Interviewer: The target is a predicted Fe-Mo cluster-binding protein of the NifX family, from Negativicutes, possibly just one domain: MSYKVAISSTDGKVVNQHFGHTEKFLIVQVDEKKEYRFLEDRSIESPCNAGGHDEWALEKAVLAVSDCRYVLCAQIGGGAGRVLEIHGIQAITIRDFIENAMKKIIAYDAKQNKLKVKAEPVL

The starting minibinder is: QTEKEKELEEDTINFLQDLALFLRILKQYIKTKRGIPVPHSYDDESFSIVSKFFIKKFEEYLKKLKSQ

Predicted structure:
């Protein structure tokens, strides 16, 4: 019913960061009335260098948004996008004010739910 | 060579999109300073944050151009 959206933003007003370079995600919740509210900022701490940096950085970012249905960012690499998709998280590239982007995501999600009900397999 | 040209073209497109968003932010900031009502107001501090971020993106893009 309700769902979360993670946003890559430097200022809490615009979607303007690359997913892989985001150190803090803005988390918003969309309620059953299709209204949204800010929940929290989620920081990604610099880790100990235990292995491949790109793989560790991606895993941390994916974990930080693991309860979100969508991630909004200005840019994302194909590898990161695939990992998010495997975890059931859809990355959406958009450069806009957050208010505008959220209106678009809410409309998009409502349309996807209608398509899922019609296309859901009976077998 | 062809792959380097494709990478530069992609970098140029990404930069131009960052610039387009920044220009929209700049318009909000200018209107805020003049006391004109805007949906996304920017004070000096908040504008400084996004402008420094954009300047960094511009410098990164310039380095890519020079390496050609």

Where do they meet?

Designer: Mostly on target loops. The binder's first helix lies against target V14, N16 and R95 through F97. A binder loop reaches D11, K13 and E99, and the second helix sits by T10. Every structure and outcome here is computed, not measured.

Interviewer: The starting design is our baseline. Describe how the Y42L candidate binds by comparison.

Designer: Far more weakly, by prediction. Y42, in the binder's loop, hydrogen-bonds to target D11 and packs against K13. Leucine cannot make that bond, which may be why no reliable pose emerges.

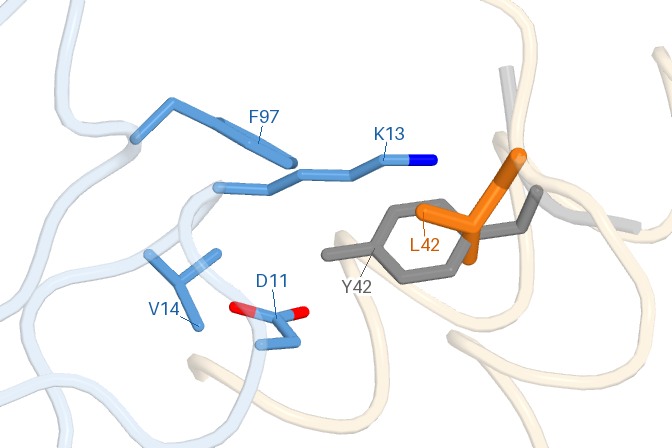
Y42L beside target D11, K13, V14 and F97, with the old side chain gray, the new one orange and target residues blue. Each close-up shows one of several predicted models, with close polar atoms joined by dashes; the description keeps to bonds found in a majority of the models.

Interviewer: What do D18H and I49F together do to affinity?

Designer: They sharply reduce predicted affinity. Binder D18, on the first helix, forms a salt bridge with target R95, while I49, on the second, only grazes T10. Histidine removes the negative charge and phenylalanine adds bulk. The complex becomes uncertain, and either mutation could be responsible.

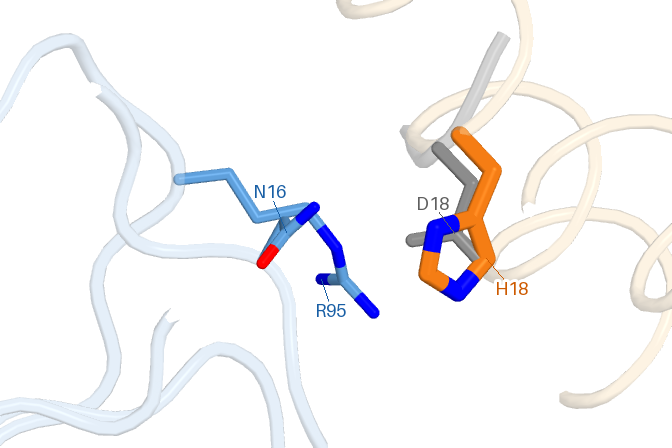
D18H near target N16 and R95.

Interviewer: Should R24N with Q28I be avoided?

Designer: Yes, modelled binding drops steeply. Both first-helix positions still touch target F97, but R24's salt bridge to target D96 is gone. That is a plausible cause, though Q28I may contribute.

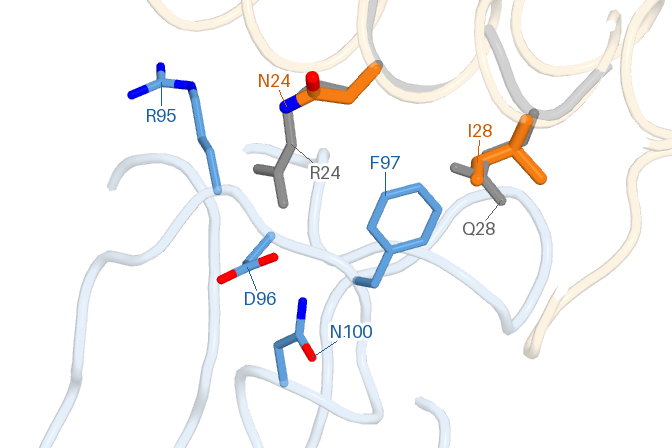
R24N and Q28I with target R95, D96, F97 and N100.

Interviewer: Is I25V with H40R likely to hurt the interaction?

Designer: Yes, it is expected to hurt badly. In the baseline, I25 on the first helix rests against target V14 and F97, and loop residue H40 against F97 and E99. Arginine might seem a good partner for E99, but the candidate finds no dependable pose, and the two mutations can't be separated here.

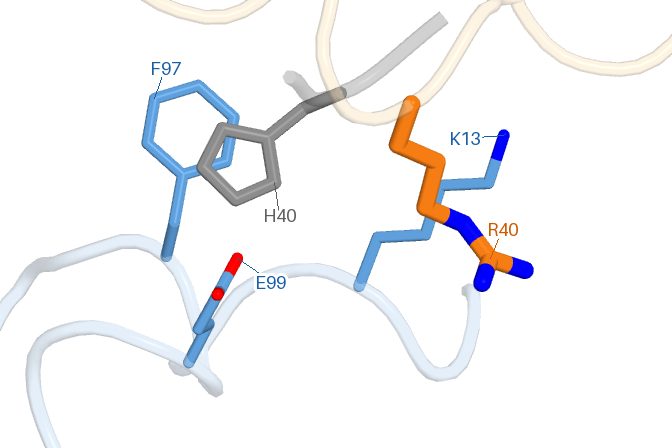
H40R beside target K13, F97 and E99.

Interviewer: Say whether R24T raises binding.

Designer: It doesn't; predicted binding falls a long way, and the binder's placement becomes unclear. Threonine is short and uncharged, so it probably replaces neither arginine's bridge to target D96 nor its long contact with F97.

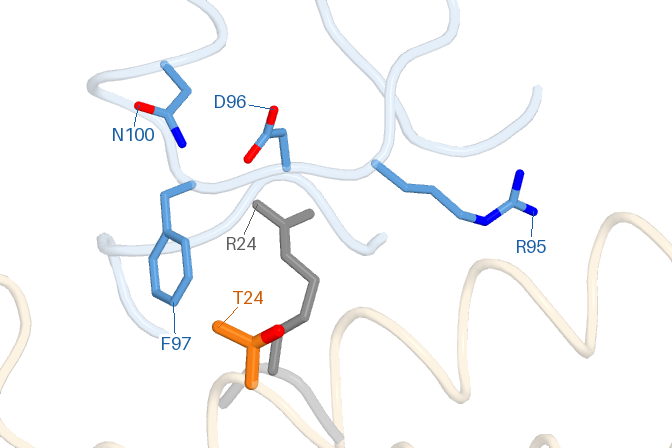
R24T with target R95, D96, F97 and N100.

Interviewer: How does the binder's Q17L candidate compare with the baseline?

Designer: It is predicted to bind more tightly and becomes the baseline. This first-helix glutamine both hydrogen-bonds to target R95 and packs against it. Leucine keeps the packing, while binder N14 gains a hydrogen bond to R95. I infer that leucine suits the arginine's hydrocarbon stem, leaving the polar tip to a neighbor.

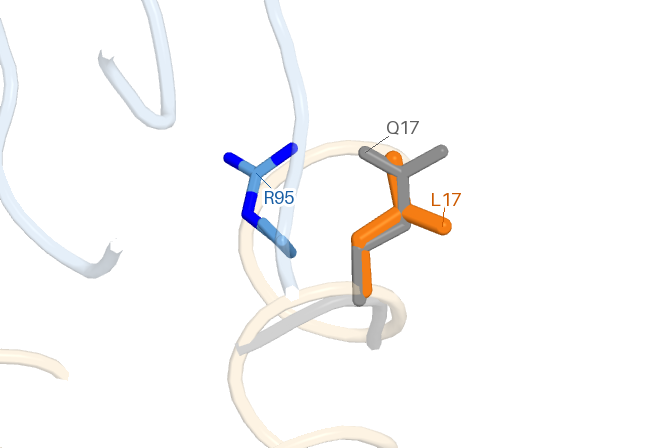
Q17L against target R95.

Interviewer: What do L21M and F53M do to affinity?

Designer: They greatly reduce it in the model. On the first helix, position 21 keeps target V14, R95 and D96 but trades N16 for F97. On the second, position 53 keeps T10 and loses target N16 and Q17. Binder K57 gains a hydrogen bond to N16's backbone, yet that apparently can't offset the altered packing.

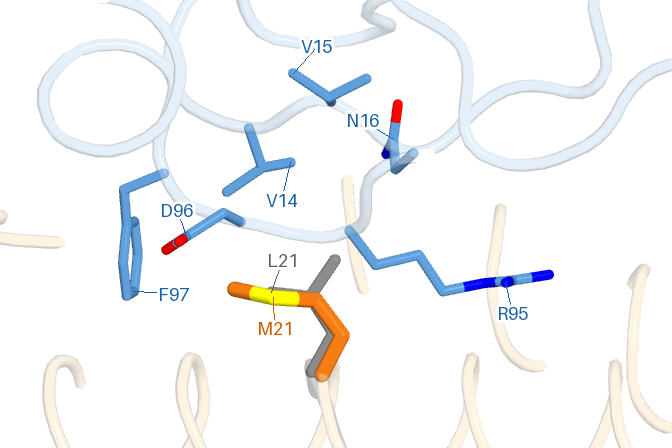
L21M among target V14, N16, R95, D96 and F97.

Interviewer: Should I25P be avoided?

Designer: Yes, computed binding collapses, with no trustworthy pose. Proline lacks the backbone NH a helix needs, so beyond disturbing contact with target V14 and F97, it probably distorts the binder's first helix.

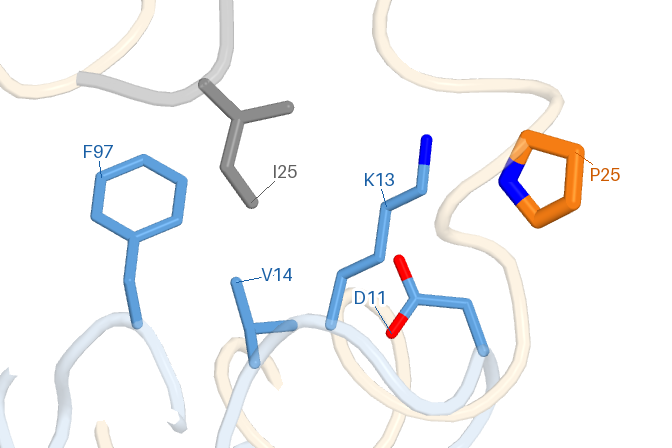
I25P near target D11, K13, V14 and F97.

Interviewer: Is D18Q likely to hurt?

Designer: Yes, severely, according to the prediction, which settles on no clear complex. Glutamine can hydrogen-bond but is neutral, suggesting that target R95 needs aspartate's charge opposite it.

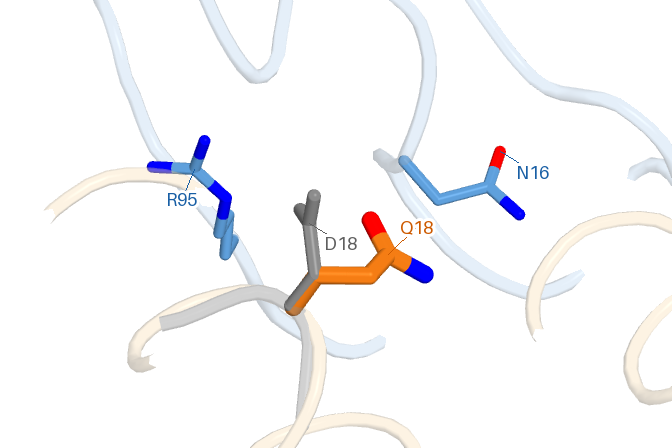
D18Q near target N16 and R95.

Interviewer: Say whether D18L raises binding.

Designer: It doesn't; expected binding is far lower, again without a convincing pose. Leucine works next door at binder position 17, but there it preserves packing. Here it removes the salt bridge to target R95.

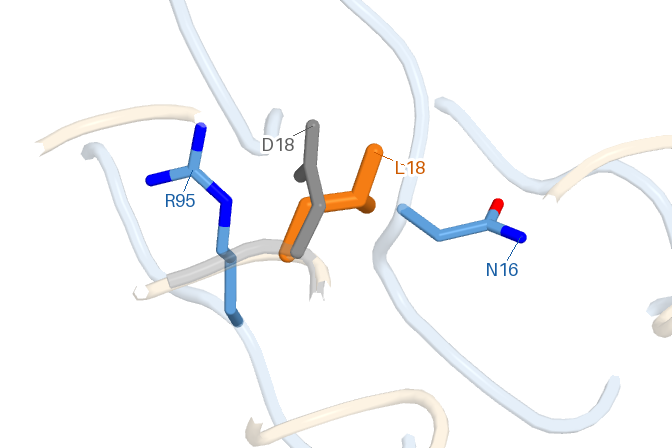
D18L near target N16 and R95.

Interviewer: Describe how R24M with P39V binds relative to the baseline.

Designer: Much more weakly, as modelled, and the arrangement is unresolved. Methionine has length but no charge for target D96. Binder P39 makes no lasting target contact, though it may shape the loop, so either mutation could matter.

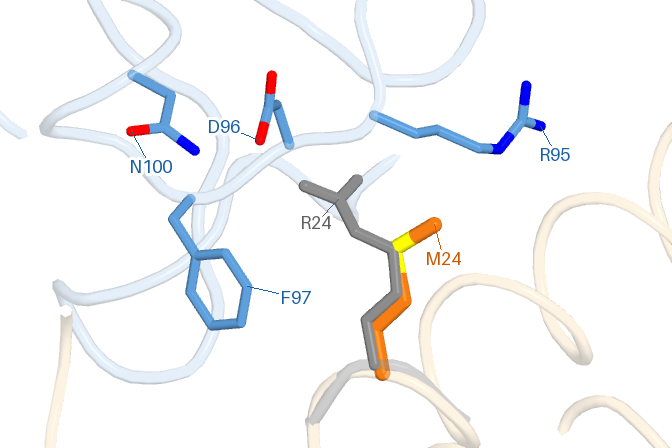
R24M beside target R95, D96, F97 and N100.

Interviewer: What does R24Y do to affinity?

Designer: It cuts predicted affinity heavily. A ring might seem suited to target F97, but the binder adopts a different pose in which Y24 has no stable contact. Losing the bridge to D96 is again the likely reason.

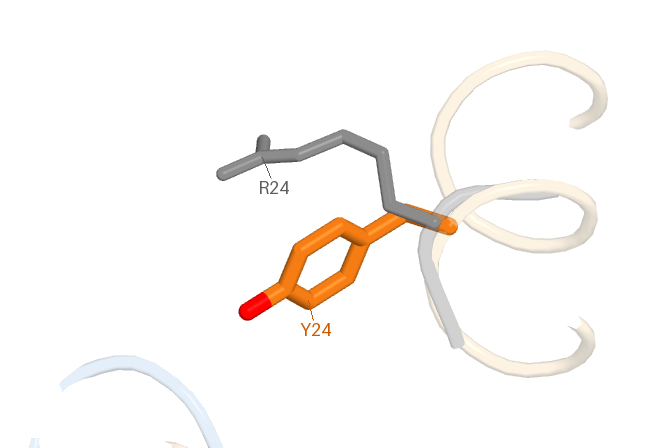
R24Y, with no target residue near enough to be drawn.

Interviewer: Should F53E be avoided?

Designer: No, it boosts predicted binding and joins Q17L in the baseline. Glutamate keeps target T10 and gives up N16 and Q17, while binder K57 hydrogen-bonds to N16's backbone. Glutamate might help position that lysine, one helical turn away. F53M shows the same contact changes, so they alone don't explain the gain, and L21M becomes the stronger suspect in that earlier pair.

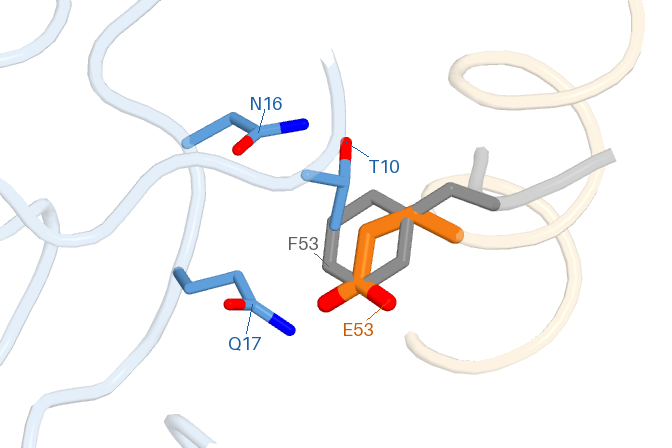
F53E with target T10, N16 and Q17.

Interviewer: Is I25V with S41P likely to hurt?

Designer: No, the pair is predicted to help, and both mutations enter the baseline. V25 keeps target F97 but loses V14. P41 retains the backbone hydrogen bond to target K13, and binder Y42 gains packing against D11. Proline may steady the loop, but neither mutation appears alone, so the credit can't be assigned. Valine's tolerance here casts suspicion on H40R earlier, although the baseline differs.

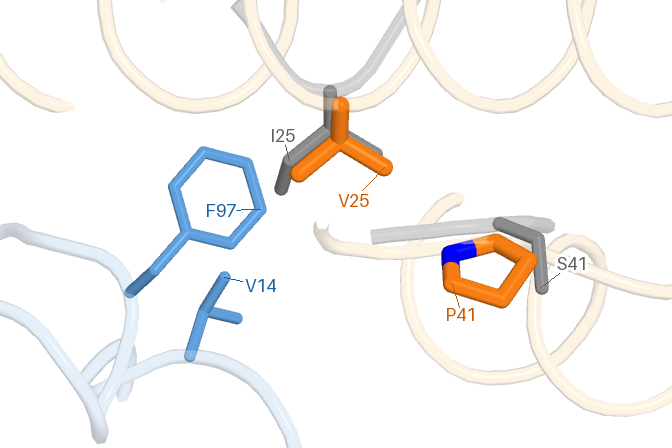
I25V and S41P, with target V14 and F97.

Interviewer: Say whether N14L raises binding.

Designer: It doesn't; modelled binding is much lower. N14, on the first helix, touches target Q75 and hydrogen-bonds to R95. Leucine holds neither contact and the pose shifts, with binder L17 losing R95 and L21 losing N16. The polar side chain seems to keep this helix in register.

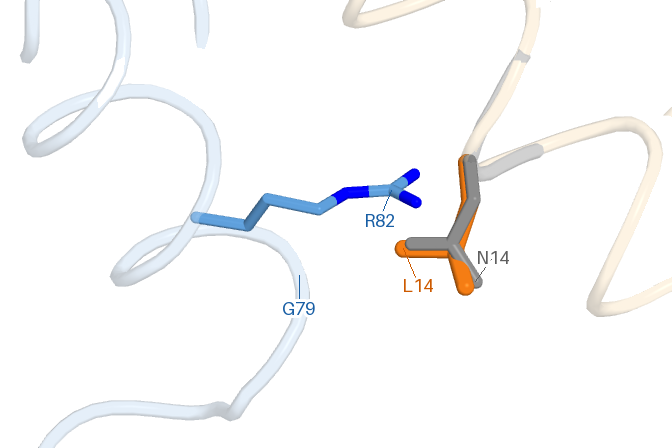
N14L with target G79 and R82.

Interviewer: How does L21Y bind compared with the baseline?

Designer: Far more weakly, by prediction, with no credible pose. Binder L21 nestles among target V14, N16, R95 and D96, where a large, rigid ring probably doesn't fit.

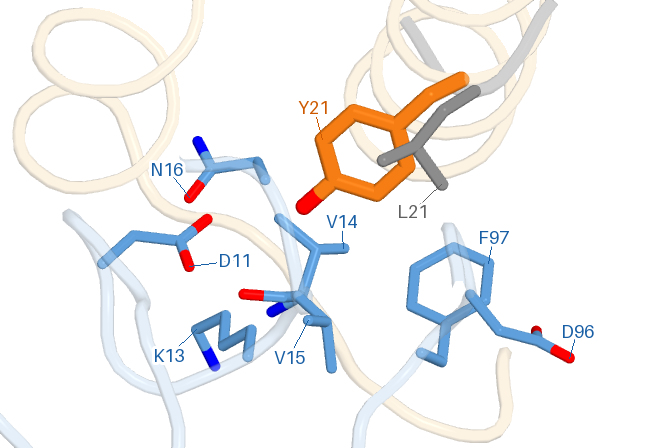
L21Y among target V14, N16, D96 and F97.

Interviewer: What do Y42E and K57R do to affinity?

Designer: They reduce computed affinity drastically and leave the complex undefined. Glutamate removes the ring lying against target D11 and K13 and brings negative charge toward D11. Arginine may also upset K57's bond to the target N16 backbone. Y42L makes me suspect position 42, but this pair doesn't isolate it.

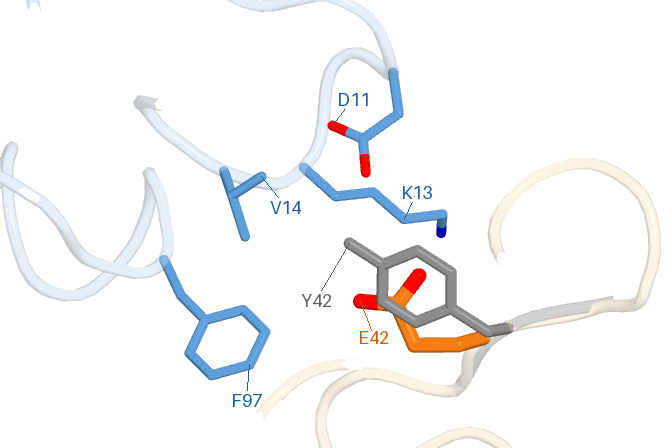
Y42E beside target D11, K13, V14 and F97.

Interviewer: On the current baseline, should D18Q be avoided?

Designer: Yes, predicted binding again plunges and no firm pose appears. The mutations adopted since evidently don't compensate for losing the salt bridge to target R95.

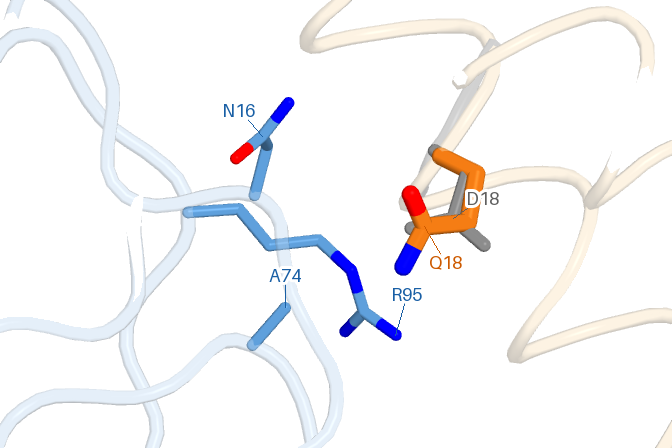
D18Q near target N16, A74 and R95.

Interviewer: Which design comes out best overall?

Designer: The one carrying Q17L, I25V, S41P and F53E, predicted to bind far better than the start, with a confidently modelled interface: QTEKEKELEEDTINFLLDLALFLRVLKQYIKTKRGIPVPHPYDDESFSIVSKEFIKKFEEYLKKLKSQ

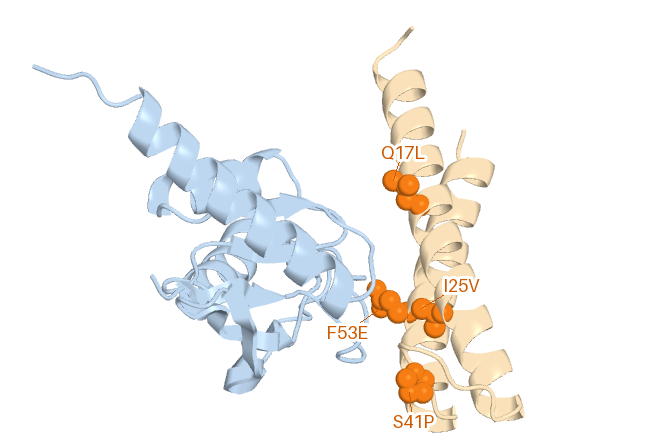
The final complex, with the target pale blue, the binder pale orange and side chains that differ from the start as orange spheres.

Interviewer: What does this target want from a binder?

Designer: The predictions favor two opposite charges on the first helix: D18 for target R95 and R24 for target D96. Around them they favor polar N14 bonding to R95, leucine at 17 along that arginine, and a compact leucine at 21. Binder V25, Q28 and H40 cover target F97.

In the loop, they favor tyrosine at 42 for target D11 and K13, and accept proline at 41, where the hydrogen bond comes from the backbone. On the second helix, they prefer glutamate to phenylalanine at 53, with K57 reaching target N16's backbone and I49 resting on T10 and D11.

They argue against removing either charge, replacing N14 or Y42 with leucine, putting a bulky ring at 21, or placing proline in the helix at 25.